Side-chain replacements in a nanobody against a Pseudomonas cytoplasmic protein

The target was a cytoplasmic protein from Pseudomonas, possibly a single domain of it.

Target sequence: MSELKIFKWEENKRKQLRYIKPGDIFCFDLGQIGYGLGRVMTRNSLGHVVEIFKEVLDKPQITCSNFSRVGDPVILDSYSLFDRKTEGDWRIIAHDPNYTAPLEEPVRFIYGVANNRTEVDIFDNEYPSKSSPEELPRYSPKGDMQIKEIFIPMLAKCSE

Starting nanobody, numbered sequentially along the chain: QVQLVESGGGLVQAGGSLRLSCAASGRIPRLHSMGWFRQAPGKEREFVAVVHRAIDYTDYAHSVKGRFTISRDNAKNTVYLQMNSLKPEDTAVYYCAVGKYLRDPDDYTYWGQGTQVTVSS

Computed backbone of the complex, before any changes:
């Protein structure tokens, strides 16, 4: 069992981009719904790849014993969300010092057009692609509204 | 090994325009960015503009947004900075840089020698 370093919501309002690291756990404000929860997996050329957890919290504090990923990892516009604070309210609330992103994470992002498409894993390794753009998520950073549109339908209240 | 050569600096009157170019030699990975930074005398080096090499993504410092435009030519491995409506406050040495991440100068690995831009009042 990992021992998490806990931060108070009000004490971590802003995080400079270079200090966001793998194993950081964050909440994001969902208004009346509560708080979404996620974990930073790794930094890439566009921001940070994160996983979003299914659990919605009443308070921006870790109160669940386990976290279940929902959906696929996404690339956050972490500069806008955590550093400049221009969209939503996203804050680091904990850090798992023993976390490392899985080396065999299956998600691939895609960029390029027509006959020159490239797949990219969460570590920015590139692979030639035969997939169409509709079959894989785009290699692009996502902001607050884009994340909420994707994930809110998948979220559930934390039962414990 | 990447070498960067800036050109296009010079002296211009306030309200004028200049176009900077930065040619890179060597291999730059596609998932890297090219950017412009500047440093005025007695001040810290500051971010000006960035373009990602693989996707259509650019960003600008607030102080130059709307006046400066960054662009790239991947075939020539070159990035440009079109500077319009120049102000005396834009006077600085302008540096081209290449790095893996977008905006922090500490994240940039390769730097050009710089080109002087002087805007007279």
């Amino acid at each position: 069992m990992s021992e998490l370093k806990i931060f108070k919501w009000e004490e971590n309002k802003r995080k400079q981009l270079r200090y966001i690291k793998p194993g950081d756990i964050f909440c994001f404000d969902l208004g009346q719904i509560g708080y979404g929860l996620g974990r930073v997996m790794t930094r890439n050329s566009l921001g940070h790849v994160v996983e979003i957890f299914k659990e919605v919290l009443d308070k921006p504090q870790i109160t669940c014993s386990n976290f279940s990923r929902v959906g696929d990892p996404v690339i956050l516009d972490s500069y806008s969300l955590f550093d400049r604070k221009t969209e939503g309210d996203w804050r680091i609330i904990a850090h798992d010092p023993n976390y490392t992103a899985p080396l065999e994470e299956p998600v691939r992002f895609i960029y390029g057009v027509a006959n020159n498409r490239t797949e990219v894993d969460i570590f920015d390794n590139e692979y030639p692609s035969k997939s169409s753009p509709e079959e894989l998520p785009r290699y692009s950073p996502k902001g607050d509204m884009q994340i909420k549109e994707i994930f809110i339908p998948m979220l559930a209240k934390c039962s414990e | 090994q990447v070498q960067l050569v800036e050109s296009g600096g010079g002296l211009v009157q306030a309200g004028g325009s200049l176009r900077l170019s930065c040619a890179a030699s060597g291999r730059i990975p596609r998932l890297h960015s090219m950017g412009w930074f500047r440093q005025a005398p007695g001040k810290e080096r500051e971010f000006v503009a960035v373009v990602h090499r693989a996707i259509d993504y650019t960003d600008y410092a607030h102080s130059v947004k709307g006046r400066f435009t960054i662009s790239r030519d991947n075939a020539k491995n070159t990035v440009y900075l079109q500077m319009n409506s120049l102000k005396p406050e834009d006077t600085a040495v302008y540096y081209c840089a290449v790095g893996k991440y977008l905006r922090d100068p500490d994240d940039y690995t390769y730097w050009g020698q710089g080109t002087q831009v002087t805007v007279s009042s």

All structures and binding effects described here were predicted by computation, and none was measured.

The first variant combined H52M in CDR2 with D104I in CDR3 and ranked far lower than the starting nanobody, which remained the parent sequence. H52 had hydrogen-bonded to target S45 and rested against target L46, and methionine kept only the L46 contact. Isoleucine at 104 exchanged a salt bridge with target R18 for packing against target L17 and R18. New hydrogen bonds from the nanobody backbone to S45 did not compensate. With two polar interactions removed together, the loss could not be assigned to either.

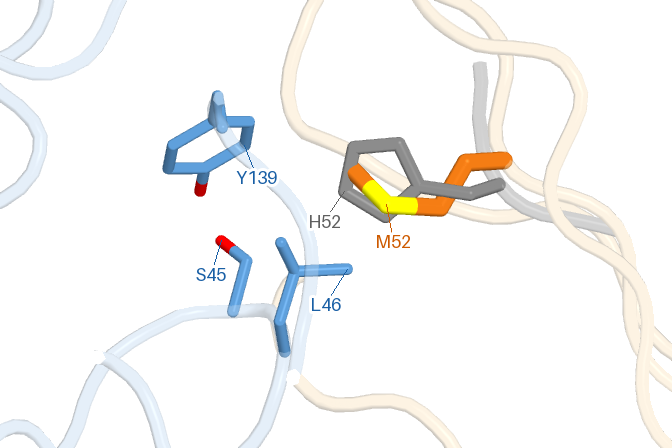
H52M beside target S45, L46 and Y139, with the old side chain in gray, the new one in orange and target residues in blue. Dashes in these pictures mark polar contacts in a single prediction; the text goes by what most predictions agree on, which may be fewer bonds.

Y101L, in CDR3, ranked lower than the parent sequence. The tyrosine had lain against target R43 and N44, whereas leucine touched R43, L17 and G47. Nanobody D106 gained a salt bridge with target R18, but a broad ring with a polar tip probably suited the R43 and N44 surface better.

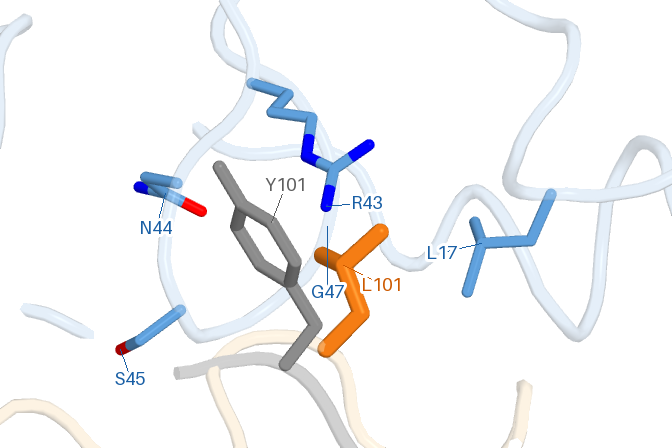
Y101L with target L17, R43, N44, S45 and G47.

The CDR1 replacement L31N ranked far lower. Leucine had nestled among target Y111, V120, D124, E126 and Y139, and with asparagine no reliable binding arrangement was predicted. Asparagine is similar in size but polar, which suggested that this site needed a hydrophobic side chain despite its two acidic residues.

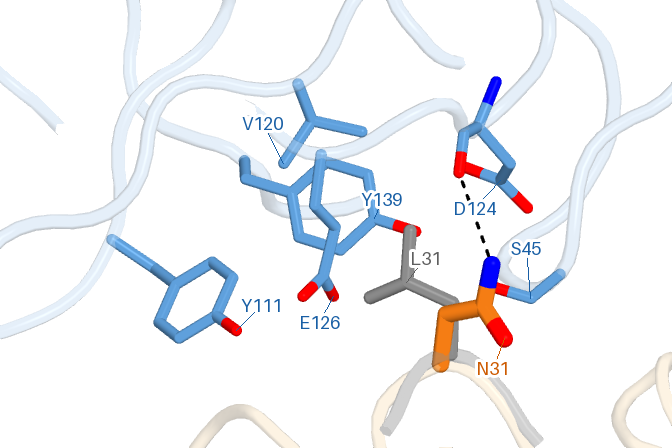
L31N with target S45, Y111, V120, D124, E126 and Y139.

With L31T, the nanobody also ranked far lower, and its position on the target was uncertain. Threonine is shorter than leucine and carries a hydroxyl, so it may have been a poor partner for the target's tyrosine rings and V120.

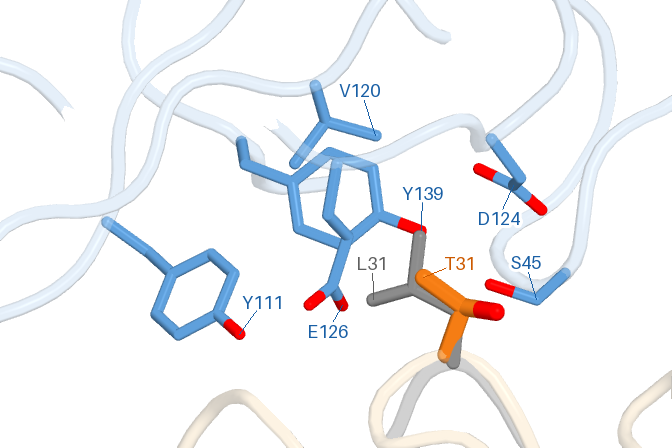
L31T with target S45, Y111, V120, D124, E126 and Y139.

Placing an aromatic ring there, as L31Y, gave a variant that ranked far lower. Again there was no trustworthy complex to inspect. Since tyrosine offers ample nonpolar surface, the result suggested that size and shape mattered too. The parent sequence kept L31.

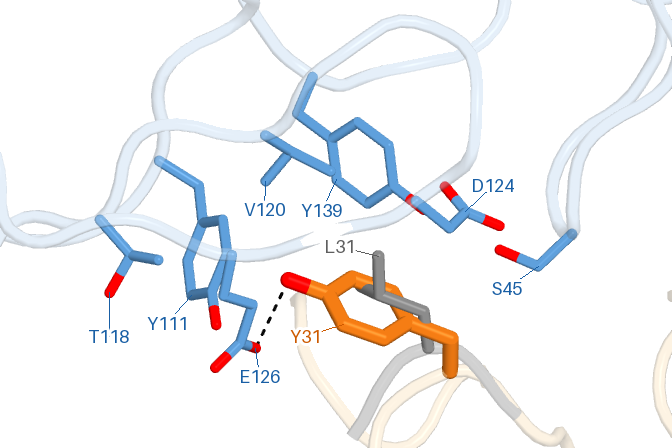
L31Y with target S45, Y111, T118, V120, D124, E126 and Y139.

H52R ranked far lower than the parent sequence and could not be placed on the target with confidence. Arginine can donate hydrogen bonds, but it is long, flexible and charged. As with methionine earlier, a plausible reading was that it could not replace a compact ring that both bonded to target S45 and lay against L46.

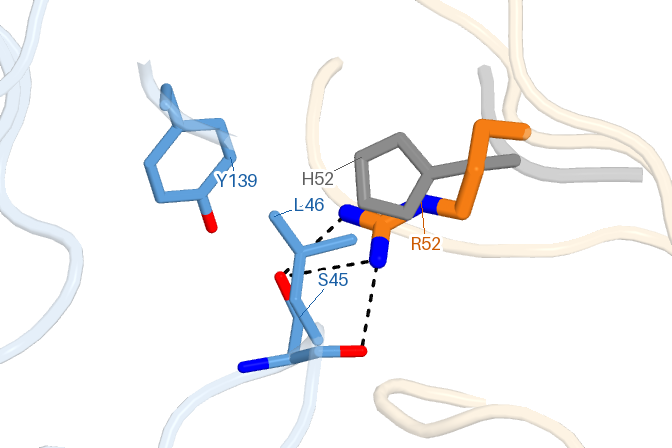
H52R with target S45, L46 and Y139.

D104L ranked about level with the parent sequence and was not adopted. Leucine gave up the salt bridge to target R18 and packed against L17 and R18, while nanobody Y101 gained contact with target S45. Nonpolar packing apparently made up for the lost charge pair. This cast suspicion on H52M in the first variant, although isoleucine and leucine need not behave alike.

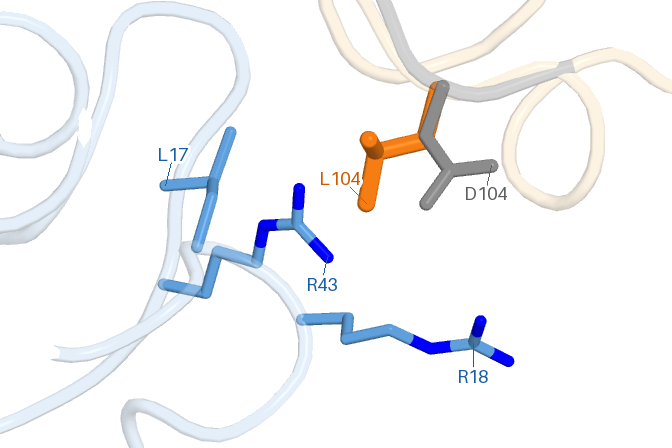
D104L with target L17, R18 and R43.

Lengthening an acidic CDR2 side chain, D59E, led to a lower rank. The aspartate had only grazed target Y79. Glutamate's extra methylene brought its negative charge near target D77, where repulsion was the likely cost.

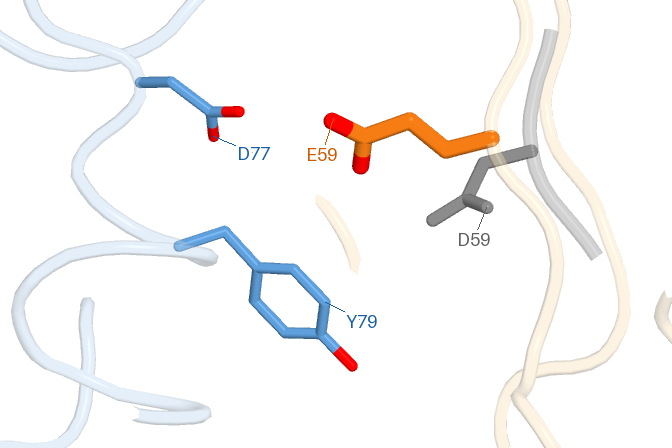
D59E near target D77 and Y79.

The pairing of I55A in CDR2 with D104Y in CDR3 ranked higher and became the parent sequence. Alanine kept isoleucine's contacts with target L46 and Y139 but lost Y111. Tyrosine at 104 replaced the salt bridge with packing on target L17 and R18 and a hydrogen bond to target D83, while nanobody D106 paired with R18. Nanobody Y57 and Y101 gained contacts with target L46 and S45, respectively, and L31 lost target V120. The smaller alanine may have let neighbors settle closer, or tyrosine may have supplied the gain, since the two were not tested apart.

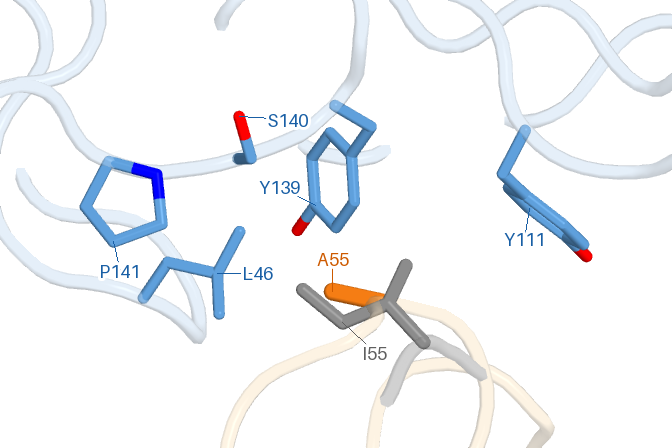
I55A with target L46, Y111, Y139, S140 and P141.

Two CDR3 replacements, L102Y and Y104L, together ranked lower than this new parent sequence. Tyrosine at 102 preserved the packing on target L46 and added a hydrogen bond to its backbone. Leucine at 104 touched only target R18, losing L17 and the bond to D83. Those losses may have outweighed the new bond, though the larger ring at 102 could have carried its own cost.

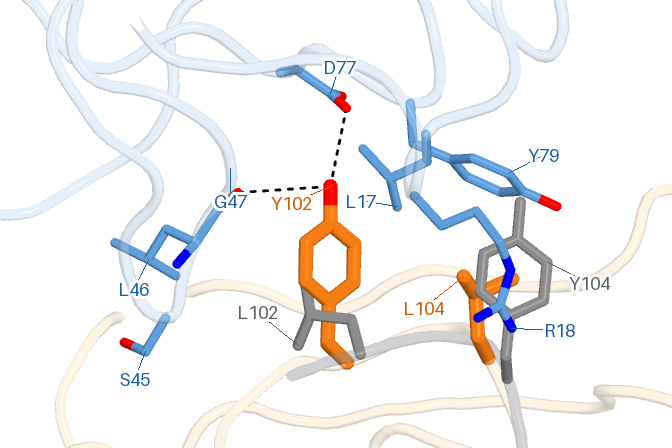
Y104L and L102Y with target L17, R18, S45, L46, G47, D77 and Y79.

A variant carrying R30Y in CDR1 and Y57I in CDR2 ranked lower. Position 30 lay against target Y111 with either side chain. Isoleucine at 57 retained target P141 but no longer reached L46. Nanobody H52, A55 and L102 also lost packing on target S45, Y139 and L46, respectively, although L102 gained a backbone hydrogen bond with S45. The thinner packing offered a likely explanation without singling out either replacement.

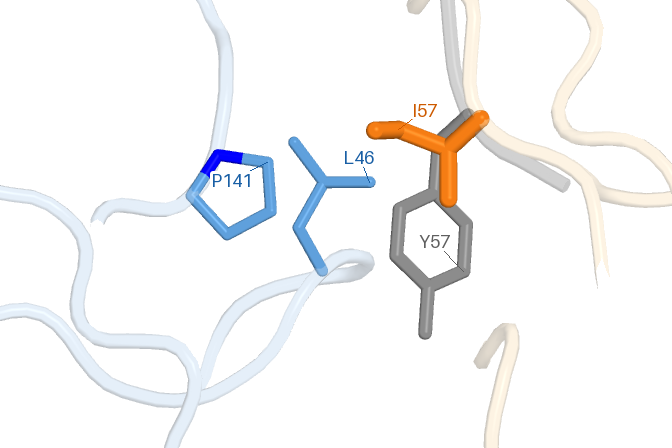
Y57I with target L46 and P141.

Y57N on its own ranked far lower. Asparagine touched target L46 and P141 just as tyrosine had, so the contact partners did not explain the drop. A small polar amide probably covered these nonpolar residues less well than an aromatic ring, and Y57 stayed.

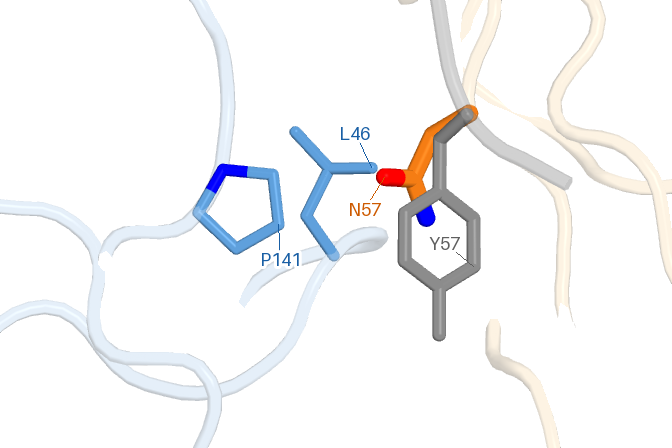
Y57N with target L46 and P141.

R103Y, in CDR3, ranked higher and was carried into the parent sequence. Arginine had packed against target Y79 without forming a salt bridge. Tyrosine kept that contact and also reached target L17, which suggested that this site rewarded a broad ring more than a positive charge.

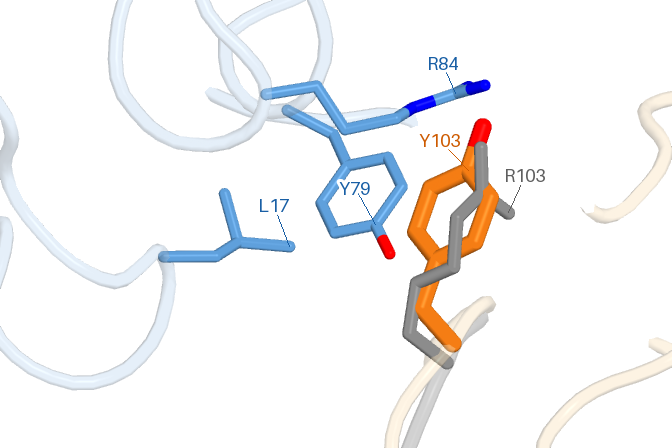
R103Y with target L17, Y79 and R84.

Combining L31V with Y103I produced a variant that ranked lower. Valine touched target V120 and kept D124, E126 and Y139, but lost Y111. Isoleucine at 103 held on to target Y79 and lost L17. Added contacts from nanobody A54 and K100 did not offset the changes. Both smaller side chains had given up a nonpolar partner, so either could have been responsible.

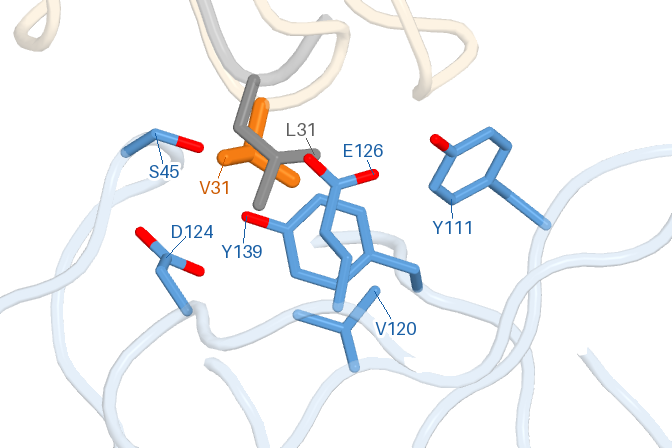
L31V with target S45, Y111, V120, D124, E126 and Y139.

Y104E ranked higher and became the parent sequence. Tyrosine had hydrogen-bonded to target D83 and the backbone of target L17. Glutamate lost those bonds but kept the packing on L17 and R18 and formed salt bridges with both R18 and R43 of the target. It seemed to unite the packing seen with leucine and tyrosine with the charge of the original aspartate, apparently outweighing its proximity to the negative D83.

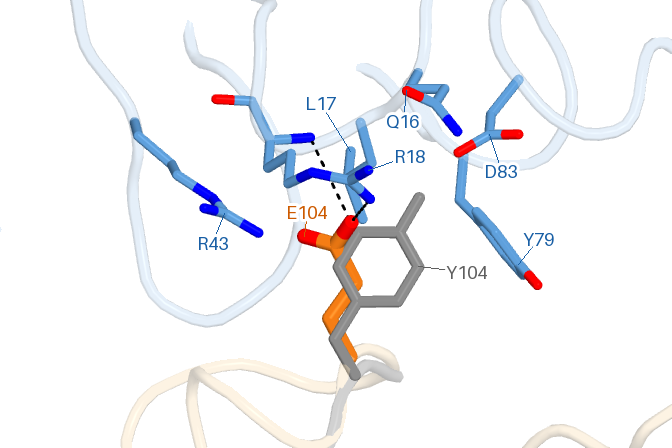
Y104E with target Q16, L17, R18, R43, Y79 and D83.

This variant was the best overall. It differed from the start by I55A, R103Y and D104E, ranked far higher, and had a confidently predicted interface.

Final nanobody: QVQLVESGGGLVQAGGSLRLSCAASGRIPRLHSMGWFRQAPGKEREFVAVVHRAADYTDYAHSVKGRFTISRDNAKNTVYLQMNSLKPEDTAVYYCAVGKYLYEPDDYTYWGQGTQVTVSS

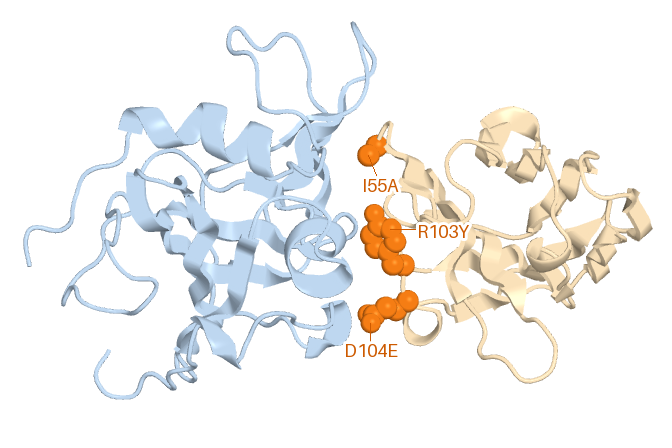
The final complex, with the target in pale blue, the nanobody in pale orange and side chains differing from the start as orange spheres.

Against this target, the predictions favored a medium-sized hydrophobic side chain at nanobody position 31, with leucine fitting among target Y111, D124, E126 and Y139. Around target S45, L46 and P141, they favored histidine at 52 for its hydrogen bond and packing, and tyrosine at 57 for nonpolar coverage. Alanine sufficed at 55, although its own contribution was not isolated.

In CDR3, the predictions favored tyrosine at 101 against target R43 and N44, and at 103 across target L17 and Y79, with L102 retained against target L46. At 104 they favored an acidic side chain long enough to pack on target L17 while pairing with R18 and R43. Salt bridges from nanobody D107 to target R43 and from nanobody D59 to target R84 also supported the final modelled interface.

The predictions argued against polar or bulky residues at nanobody position 31, long flexible side chains at 52, loss of the rings at 57 and 101, and extending the negative charge at 59 toward target D77.